# Side-chain edits in a minibinder against a Synergistales DUF4387 protein

The starting design was a helical minibinder of 70 residues, modelled against a DUF4387 domain-containing protein from Synergistales, or possibly one domain of it.

Target sequence: MKTMNICSLARTIRSKNAGSFMITLEIIFADRQVYERVKQSGAVTQKAIADAYRLPEDKILDFMFFDPGMGIKANIKRNIPSGGPGETDVYGCQQYAPLFSLEVPWEE

Starting binder: PKISDKERKVYIELARYVAKAKEGTGNAEKFASLAKRLEKSNSEEIKQELFDALDENDLDFSHELKYALQ

A model of the two together, with the target as the first chain:
Amino acid sequence: MKTMNICSLARTIRSKNAGSFMITLEIIFADRQVYERVKQSGAVTQKAIADAYRLPEDKILDFMFFDPGMGIKANIKRNIPSGGPGETDVYGCQQYAPLFSLEVPWEE
Amino acid sequence: PKISDKERKVYIELARYVAKAKEGTGNAEKFASLAKRLEKSNSEEIKQELFDALDENDLDFSHELKYALQ
């Protein structure tokens, strides 16, 4: 099955620290047909995000497809606080990298 | 002060999406109630209650709303 990486399909992939133990993720698309195809493919799920981050599924909170904004939103609860021991990205701006493992079934 | 019909419809959907995402938690009913109140009113006060509730839950939709309301 041919796939495309989420980075090639999305307009924006962002992360941000939220509070002491949370990272907010968003994936935003520019094209409605691309967004709907990604949504309907089933490739991006709470479990898929958890697997990409190597976390239990219950650490992925508030997962949704927000159709009016053509976006995917999720919060990630972590055991290591922002800026604590083992943290190398105190602002959370580079924490979106595991999302680059997401591959979407795509046949043109 | 009142919000536009377009804004109101988008905020109703936002509240419903958040309620669904939080299903089974204590906050889900709060967002479901806000959605129902927005169905019946275009009040800026209800809009502000929605955004206050989002902030309390570490949810920032400013980016998504920009595209939804253009």

Binder helix 1 laid Glu13, Leu14 and Tyr17 over the target segment from Phe65 to Pro68. Binder loop residues Ala21, Lys22 and Leu59 met target Asp62, while binder Phe61 rested on target Met64, Phe66 and Lys73. Helix 4 lay against the target's strands, with binder His63 hydrogen-bonded to target Arg14 and Glu26, binder Glu64 salt-bridged to target Lys73, and binder Tyr67 against target Arg11 and Ile28.

All structures and binding outcomes here were computed predictions, not measurements. Each round edited the best design so far, called the parent sequence, and was compared with it.

## Round 1: E23P

E23P was predicted to destabilize the complex strongly and was discarded. Neither glutamate nor proline at this binder loop position held a steady target contact. Elsewhere, binder Tyr17 left target Pro68, and binder Leu65 replaced Phe61 on target Phe66. Proline restricts the backbone, so the effect may have travelled through the loop's shape.

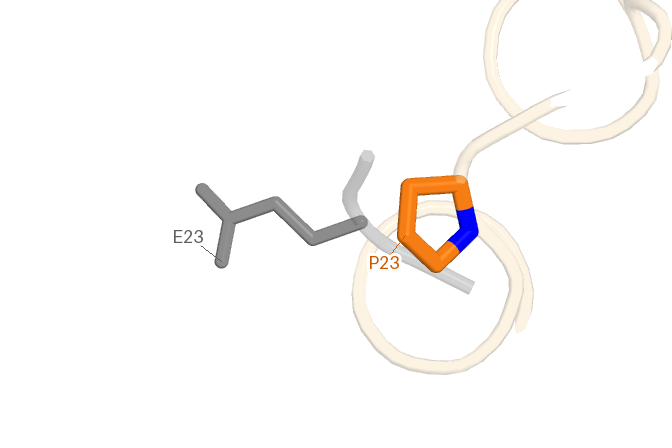
E23P, with no target residue near enough to draw; close-ups show the old side chain in gray, the new in orange and any target residues in blue. The close-ups each come from a single predicted structure, whose polar contacts are dashed; the discussion ignores those that don't recur across predictions.

## Round 2: Y17E

Y17E strengthened the modelled interaction and entered the parent sequence. In binder helix 1, tyrosine had covered target Phe65 through Pro68 and hydrogen-bonded to Asp67, whereas glutamate only grazed target Met64 and Phe65. Binder Val10 now reached target Pro68, and binder Leu65 reached target Phe66. Removing the ring may have let these nonpolar side chains settle onto the target.

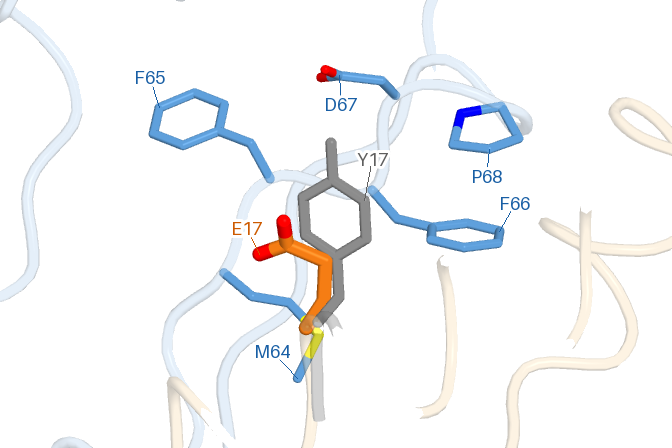
Y17E beside target Met64, Phe65, Phe66, Asp67 and Pro68.

## Round 3: F61D

F61D gave a poorer predicted binder and was dropped. The binder's loop phenylalanine had lain against target Met64 and Lys73. Aspartate instead formed a salt bridge with target Lys16, but binder Asp60 lost its own bridge to that lysine. The edit apparently gave up nonpolar packing merely to relocate an existing charge pair.

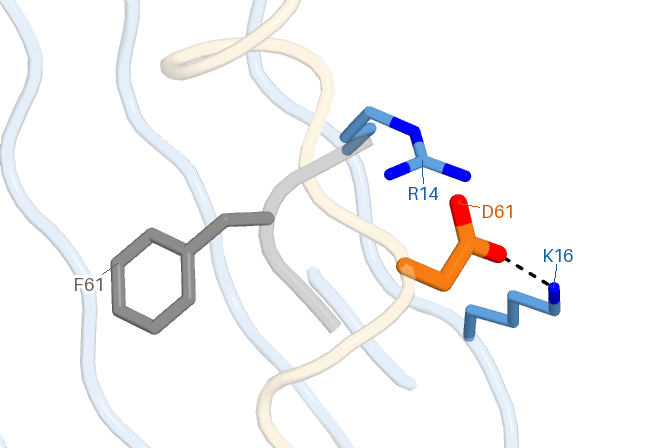
F61D near target Arg14 and Lys16, with the old binder laid onto the new pose.

## Round 4: E13Q, A21L and F61V

With E13Q, A21L and F61V, the modelled interaction became much weaker, and the parent sequence stood. Binder Gln13 kept the contact with target Pro68, and binder Leu21 added target Met64 to its contact with Asp62. Binder Val61 retained target Lys73 but lost Met64, while binder Glu17 approached the like-charged target Asp67. Lost aromatic packing or repulsion could have contributed, but the edits were not separated.

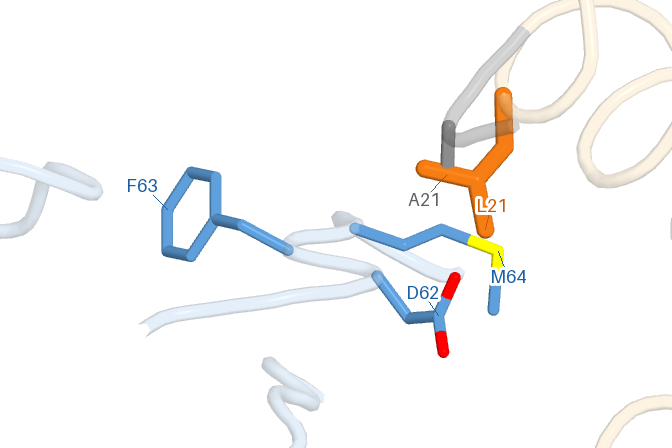
A21L beside target Asp62, Phe63 and Met64.

## Round 5: E13T, F61W and H63V

E13T, F61W and H63V made a far poorer predicted binder and were not kept. Binder Thr13 and Trp61 both added packing against target Phe66. In helix 4, however, binder Val63 touched target Ile28 in place of histidine's hydrogen bonds to target Arg14 and Glu26. Depriving those charged residues of a polar partner plausibly outweighed the added packing.

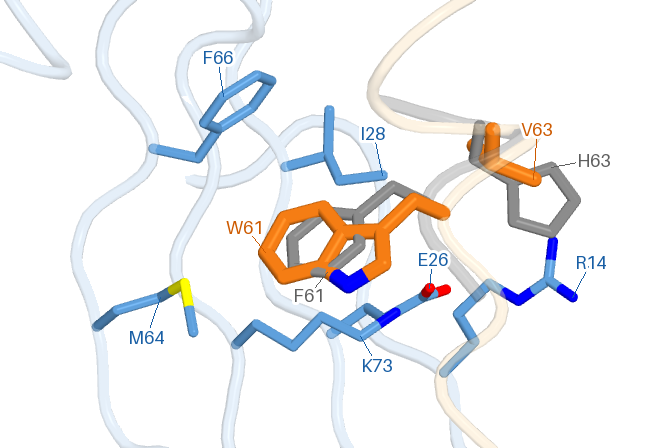
F61W and H63V with target Arg14, Glu26, Ile28, Met64, Phe66 and Lys73.

## Round 6: L14M, F61R and E64D

Combining L14M, F61R and E64D greatly destabilized the predicted complex, and the variant was rejected. No reliable binding position emerged. In the parent sequence, binder Leu14 and Glu64 had touched target Phe66, and binder Phe61 and Glu64 had engaged target Lys73. Arginine might have repelled that lysine, and the shorter aspartate might have fallen short of it.

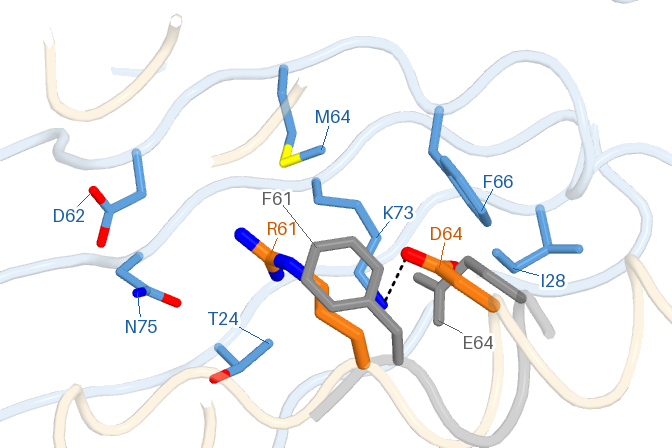
E64D and F61R among target Thr24, Ile28, Asp62, Met64, Phe66, Lys73 and Asn75.

## Round 7: A21P and A68E

A21P with A68E weakened the modelled interaction severely, leaving the parent sequence unchanged. The binder could not be placed with confidence. Its Ala21 had sat against target Asp62, and its Ala68, in helix 4, against target Pro68. Proline may have distorted the loop, or glutamate may have been too large and polar for a close nonpolar contact.

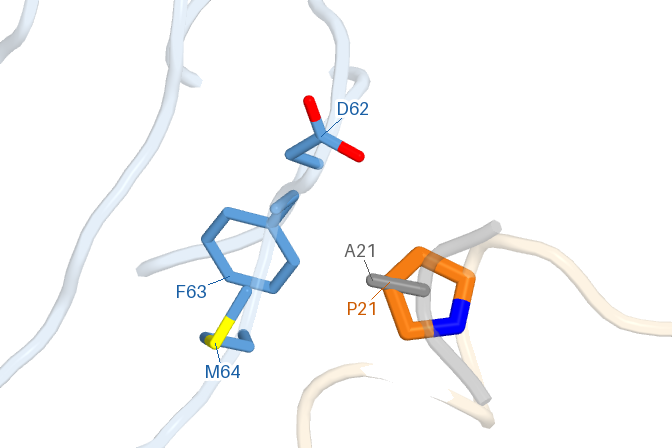
A21P beside target Asp62, Phe63 and Met64.

## Round 8: R8Q, D58G and H63I

The variant carrying R8Q, D58G and H63I was a much poorer predicted binder and was set aside. Its placement was uncertain. Binder Arg8 had made no steady target contact, and binder Asp58 had rested on target Ala18. Like valine earlier, isoleucine could not supply binder His63's hydrogen bonds, although glycine could also have loosened the preceding loop.

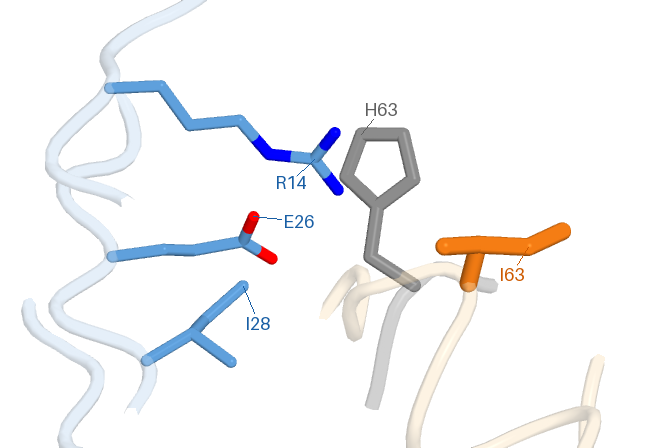
H63I beside target Arg14, Glu26 and Ile28.

## Round 9: I12A and Y67S

I12A and Y67S were predicted to stabilize the complex, and both joined the parent sequence. Binder position 12, in helix 1, had no steady target contact before or after. In helix 4, binder Tyr67 had leaned on target Arg11 and Ile28, whereas serine touched target Gly69 and hydrogen-bonded to its backbone. A short hydroxyl side chain may suit the exposed backbone at a glycine, though an indirect benefit from I12A could not be excluded.

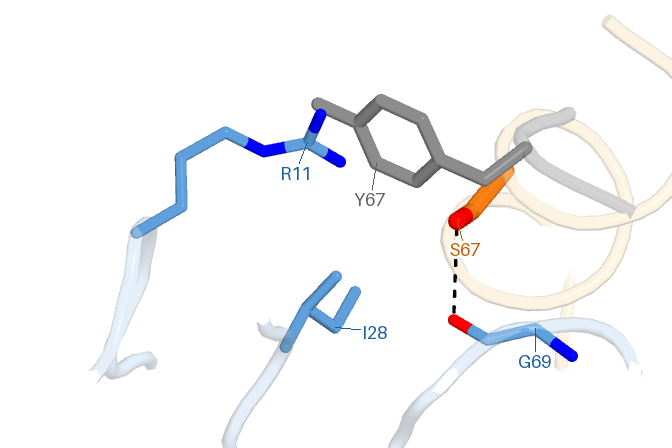
Y67S with target Arg11, Ile28 and Gly69.

## Round 10: E13R and E64R

E13R and E64R sharply weakened the modelled interaction and were discarded. No dependable pose was found. Binder Glu13 had lain on target Phe66 and Pro68, and binder Glu64 had paired with target Lys73 despite sitting near the like-charged Glu26. Arginine at 64 could have relieved that repulsion, but probably at the cost of facing the lysine with another positive charge.

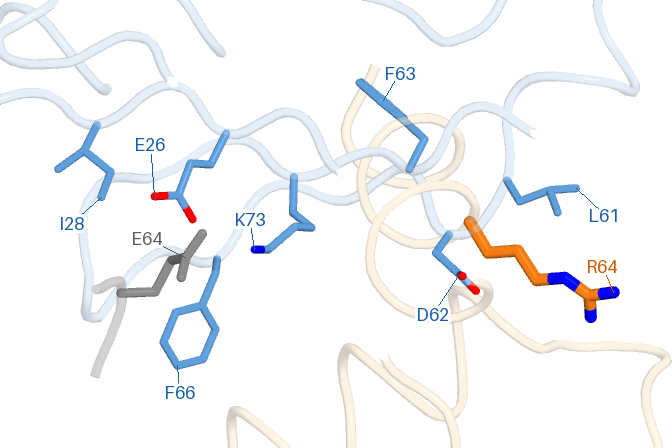
E64R with target Glu26, Ile28, Leu61, Asp62, Phe63, Phe66 and Lys73, the variant laid onto the earlier design's pose.

## Round 11: L14F and D58E

A large predicted destabilization followed L14F and D58E, so neither was retained. Binder Leu14 had contacted target Phe66, and binder Asp58 target Ala18. Both replacements were bulkier and may have crowded the interface, but the resulting pose was too uncertain to show this.

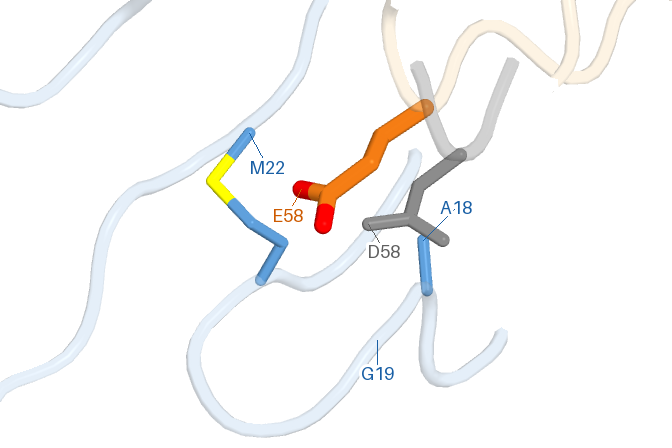
D58E near target Ala18, Gly19 and Met22.

## Round 12: E17A, D58E and A68G

E17A, D58E and A68G yielded a poorer predicted binder and were dropped. Binder Ala17, like the glutamate before it, only brushed the target around Met64. Binder Glu58 exchanged packing on target Ala18 for glancing contacts, and binder Gly68 lost the close fit against target Pro68. These looser contacts may explain the decline, despite a new one between binder Ala21 and target Met64.

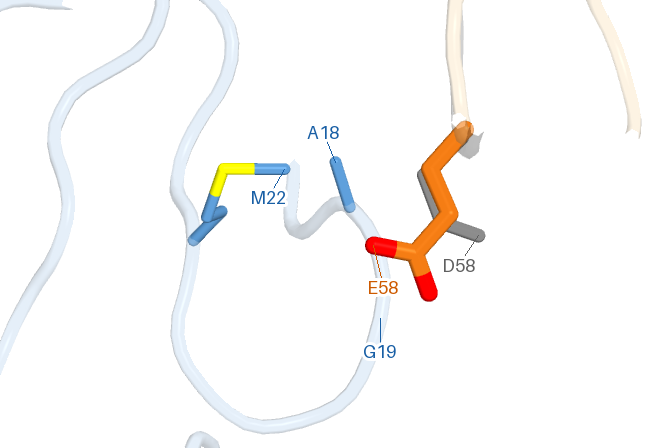
D58E beside target Ala18, Gly19 and Met22.

## Round 13: E23P

On the current parent sequence, E23P weakened the modelled interaction, less severely than in round 1, and was again rejected. Binder position 23 held no steady target contact with either side chain, so the contacts did not explain the loss.

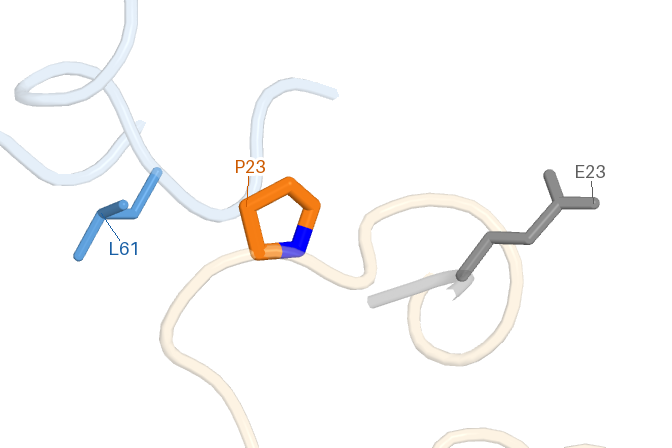
E23P near target Leu61, with the old binder laid onto the new pose.

## Round 14: E13I, E23P and S62T

E13I, E23P and S62T together produced a better predicted binder, which became the parent sequence. Binder Ile13 kept the contacts with target Phe66 and Pro68, now offering those nonpolar rings a matching side chain. Binder Thr62, in helix 4, made no steady target contact, just like the serine.

Binder Pro23 now lay against target Leu61 and formed a backbone-to-backbone hydrogen bond with target Asp62. That aspartate also gained a hydrogen bond with the backbone of binder Thr25 and lost its salt bridge to binder Lys22. Because E23P alone had been unfavorable, the loop's engagement seemed to depend on one or both accompanying edits.

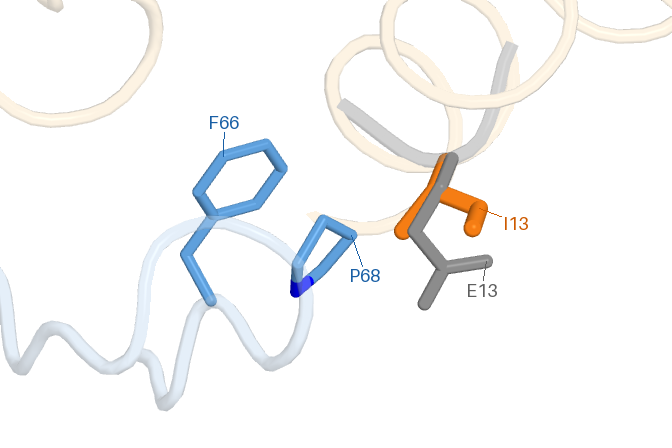
E13I against target Phe66 and Pro68.

## Round 15: P23A and L59A

P23A and L59A were predicted to destabilize the complex greatly and were not adopted. The model found no trustworthy placement. Binder Pro23 had engaged target Leu61 and Asp62, and binder Leu59 had also touched that aspartate, so the two alanines probably withdrew support from the same target loop.

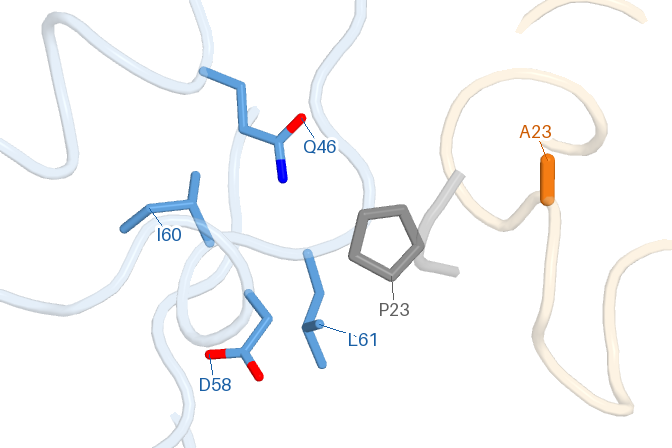
P23A with target Gln46, Asp58, Ile60 and Leu61, the variant laid onto the earlier design's pose.

## Round 16: P23M and T25K

The modelled interaction became far weaker with P23M and T25K, and the parent sequence was retained. Neither new binder residue held a steady target contact, so the packing on target Leu61 and the loop's hydrogen bonds to Asp62 disappeared. Binder Leu59 also left target Asp62, and binder Asp60 its packing on target Lys16. Loop shape appeared to matter more than offering a hydrophobic side chain or a complementary charge.

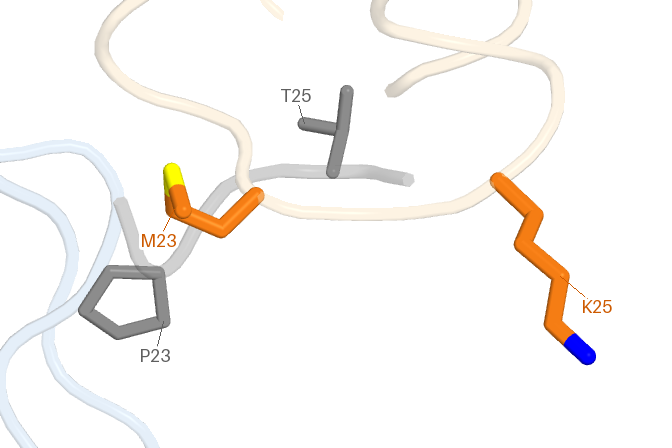
P23M and T25K, with the old binder laid onto the new pose and no target residue near enough to draw.

## Round 17: A21D

A21D alone gave a much poorer predicted binder and was rejected. Like alanine, binder Asp21 touched target Asp62, but it brought a second carboxylate to that spot. Binder Lys22 regained its salt bridge, while binder Pro23 and Thr25 lost their hold on the target loop. Charge repulsion or added bulk probably displaced them.

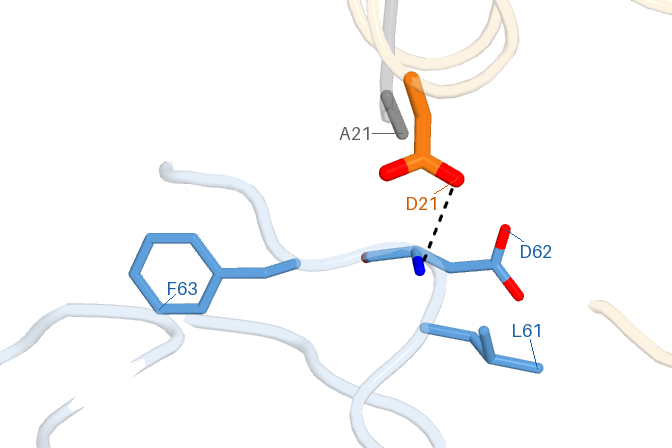
A21D beside target Leu61, Asp62 and Phe63.

## Round 18: N57V

N57V strongly destabilized the predicted complex and was discarded. The variant had no well-defined pose. Binder Asn57, in helix 3, had only skimmed target Met22, so its contacts did not account for the effect. Branched valine may have disturbed the backbone leading into the binder's interface loop at residues 58 to 61.

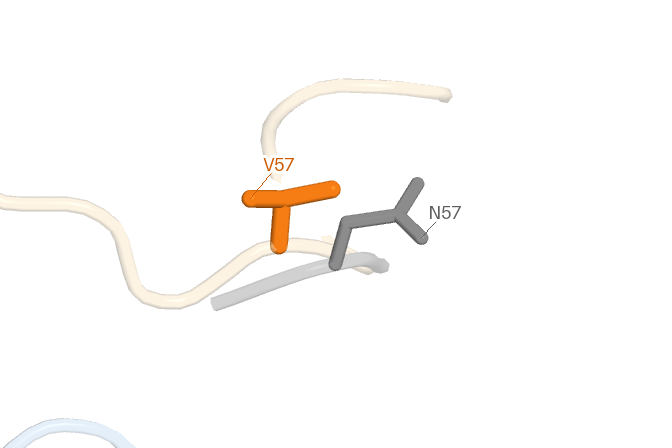
N57V, with the variant laid onto the earlier design's pose and no target residue near enough to draw.

## Round 19: E17A and S67N

E17A with S67N made the modelled interaction much weaker, and neither edit was kept. The binder's position was again unresolved. In the parent sequence, binder Glu17 had come to rest on target Met64, and binder Ser67 hydrogen-bonded to the backbone of target Gly69. Alanine may have been too short for the first contact, or asparagine too large for the second.

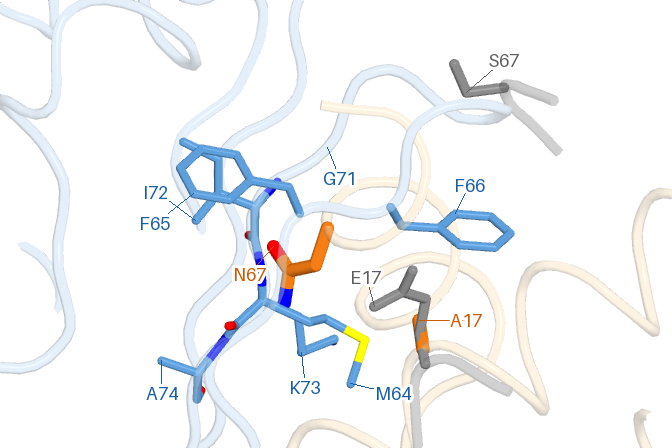
S67N and E17A with target Met64, Phe65, Phe66, Gly71, Ile72, Lys73 and Ala74, the variant laid onto the earlier design's pose.

## The final design

The best design came from round 14 and carried I12A, E13I, Y17E, E23P, S62T and Y67S. It was a far better predicted binder than the starting design, with a confidently modelled interface.

Final binder: PKISDKERKVYAILAREVAKAKPGTGNAEKFASLAKRLEKSNSEEIKQELFDALDENDLDFTHELKSALQ

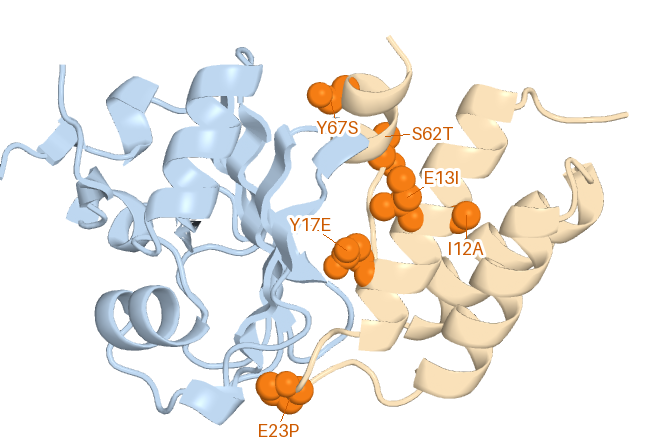
The whole final complex, with the target in pale blue, the binder in pale orange and side chains that differ from the start as orange spheres.

## What the target wants from a binder

The predictions favored nonpolar cover over target Phe66 and Pro68, supplied by binder Val10, Ile13, Leu14, Leu65 and Ala68. Against target Met64 and Lys73 they favored keeping binder Phe61. Glutamate was preferred to tyrosine at binder position 17, and serine replaced tyrosine at 67 in a favorable pair of edits, suggesting that large rings were unnecessary at either site.

The target's charged strand residues were best served by polar partners: binder His63 for target Arg14 and Glu26, binder Asp60 for target Lys16, and binder Glu64 for target Lys73. At target Leu61 and Asp62, the predictions favored a closely fitted binder loop with small, uncharged Ala21, Pro23 and the backbone of Thr25, supported by Leu59. Proline there was favorable only in the company of E13I and S62T.

Single edits argued against aspartate at binder positions 21 and 61 and valine at 57. Combined edits argued, less directly, against aliphatic replacements for binder His63, a shorter or positive side chain at 64, alanine at 17, and changes to binder Leu14, Asp58 or Ala68.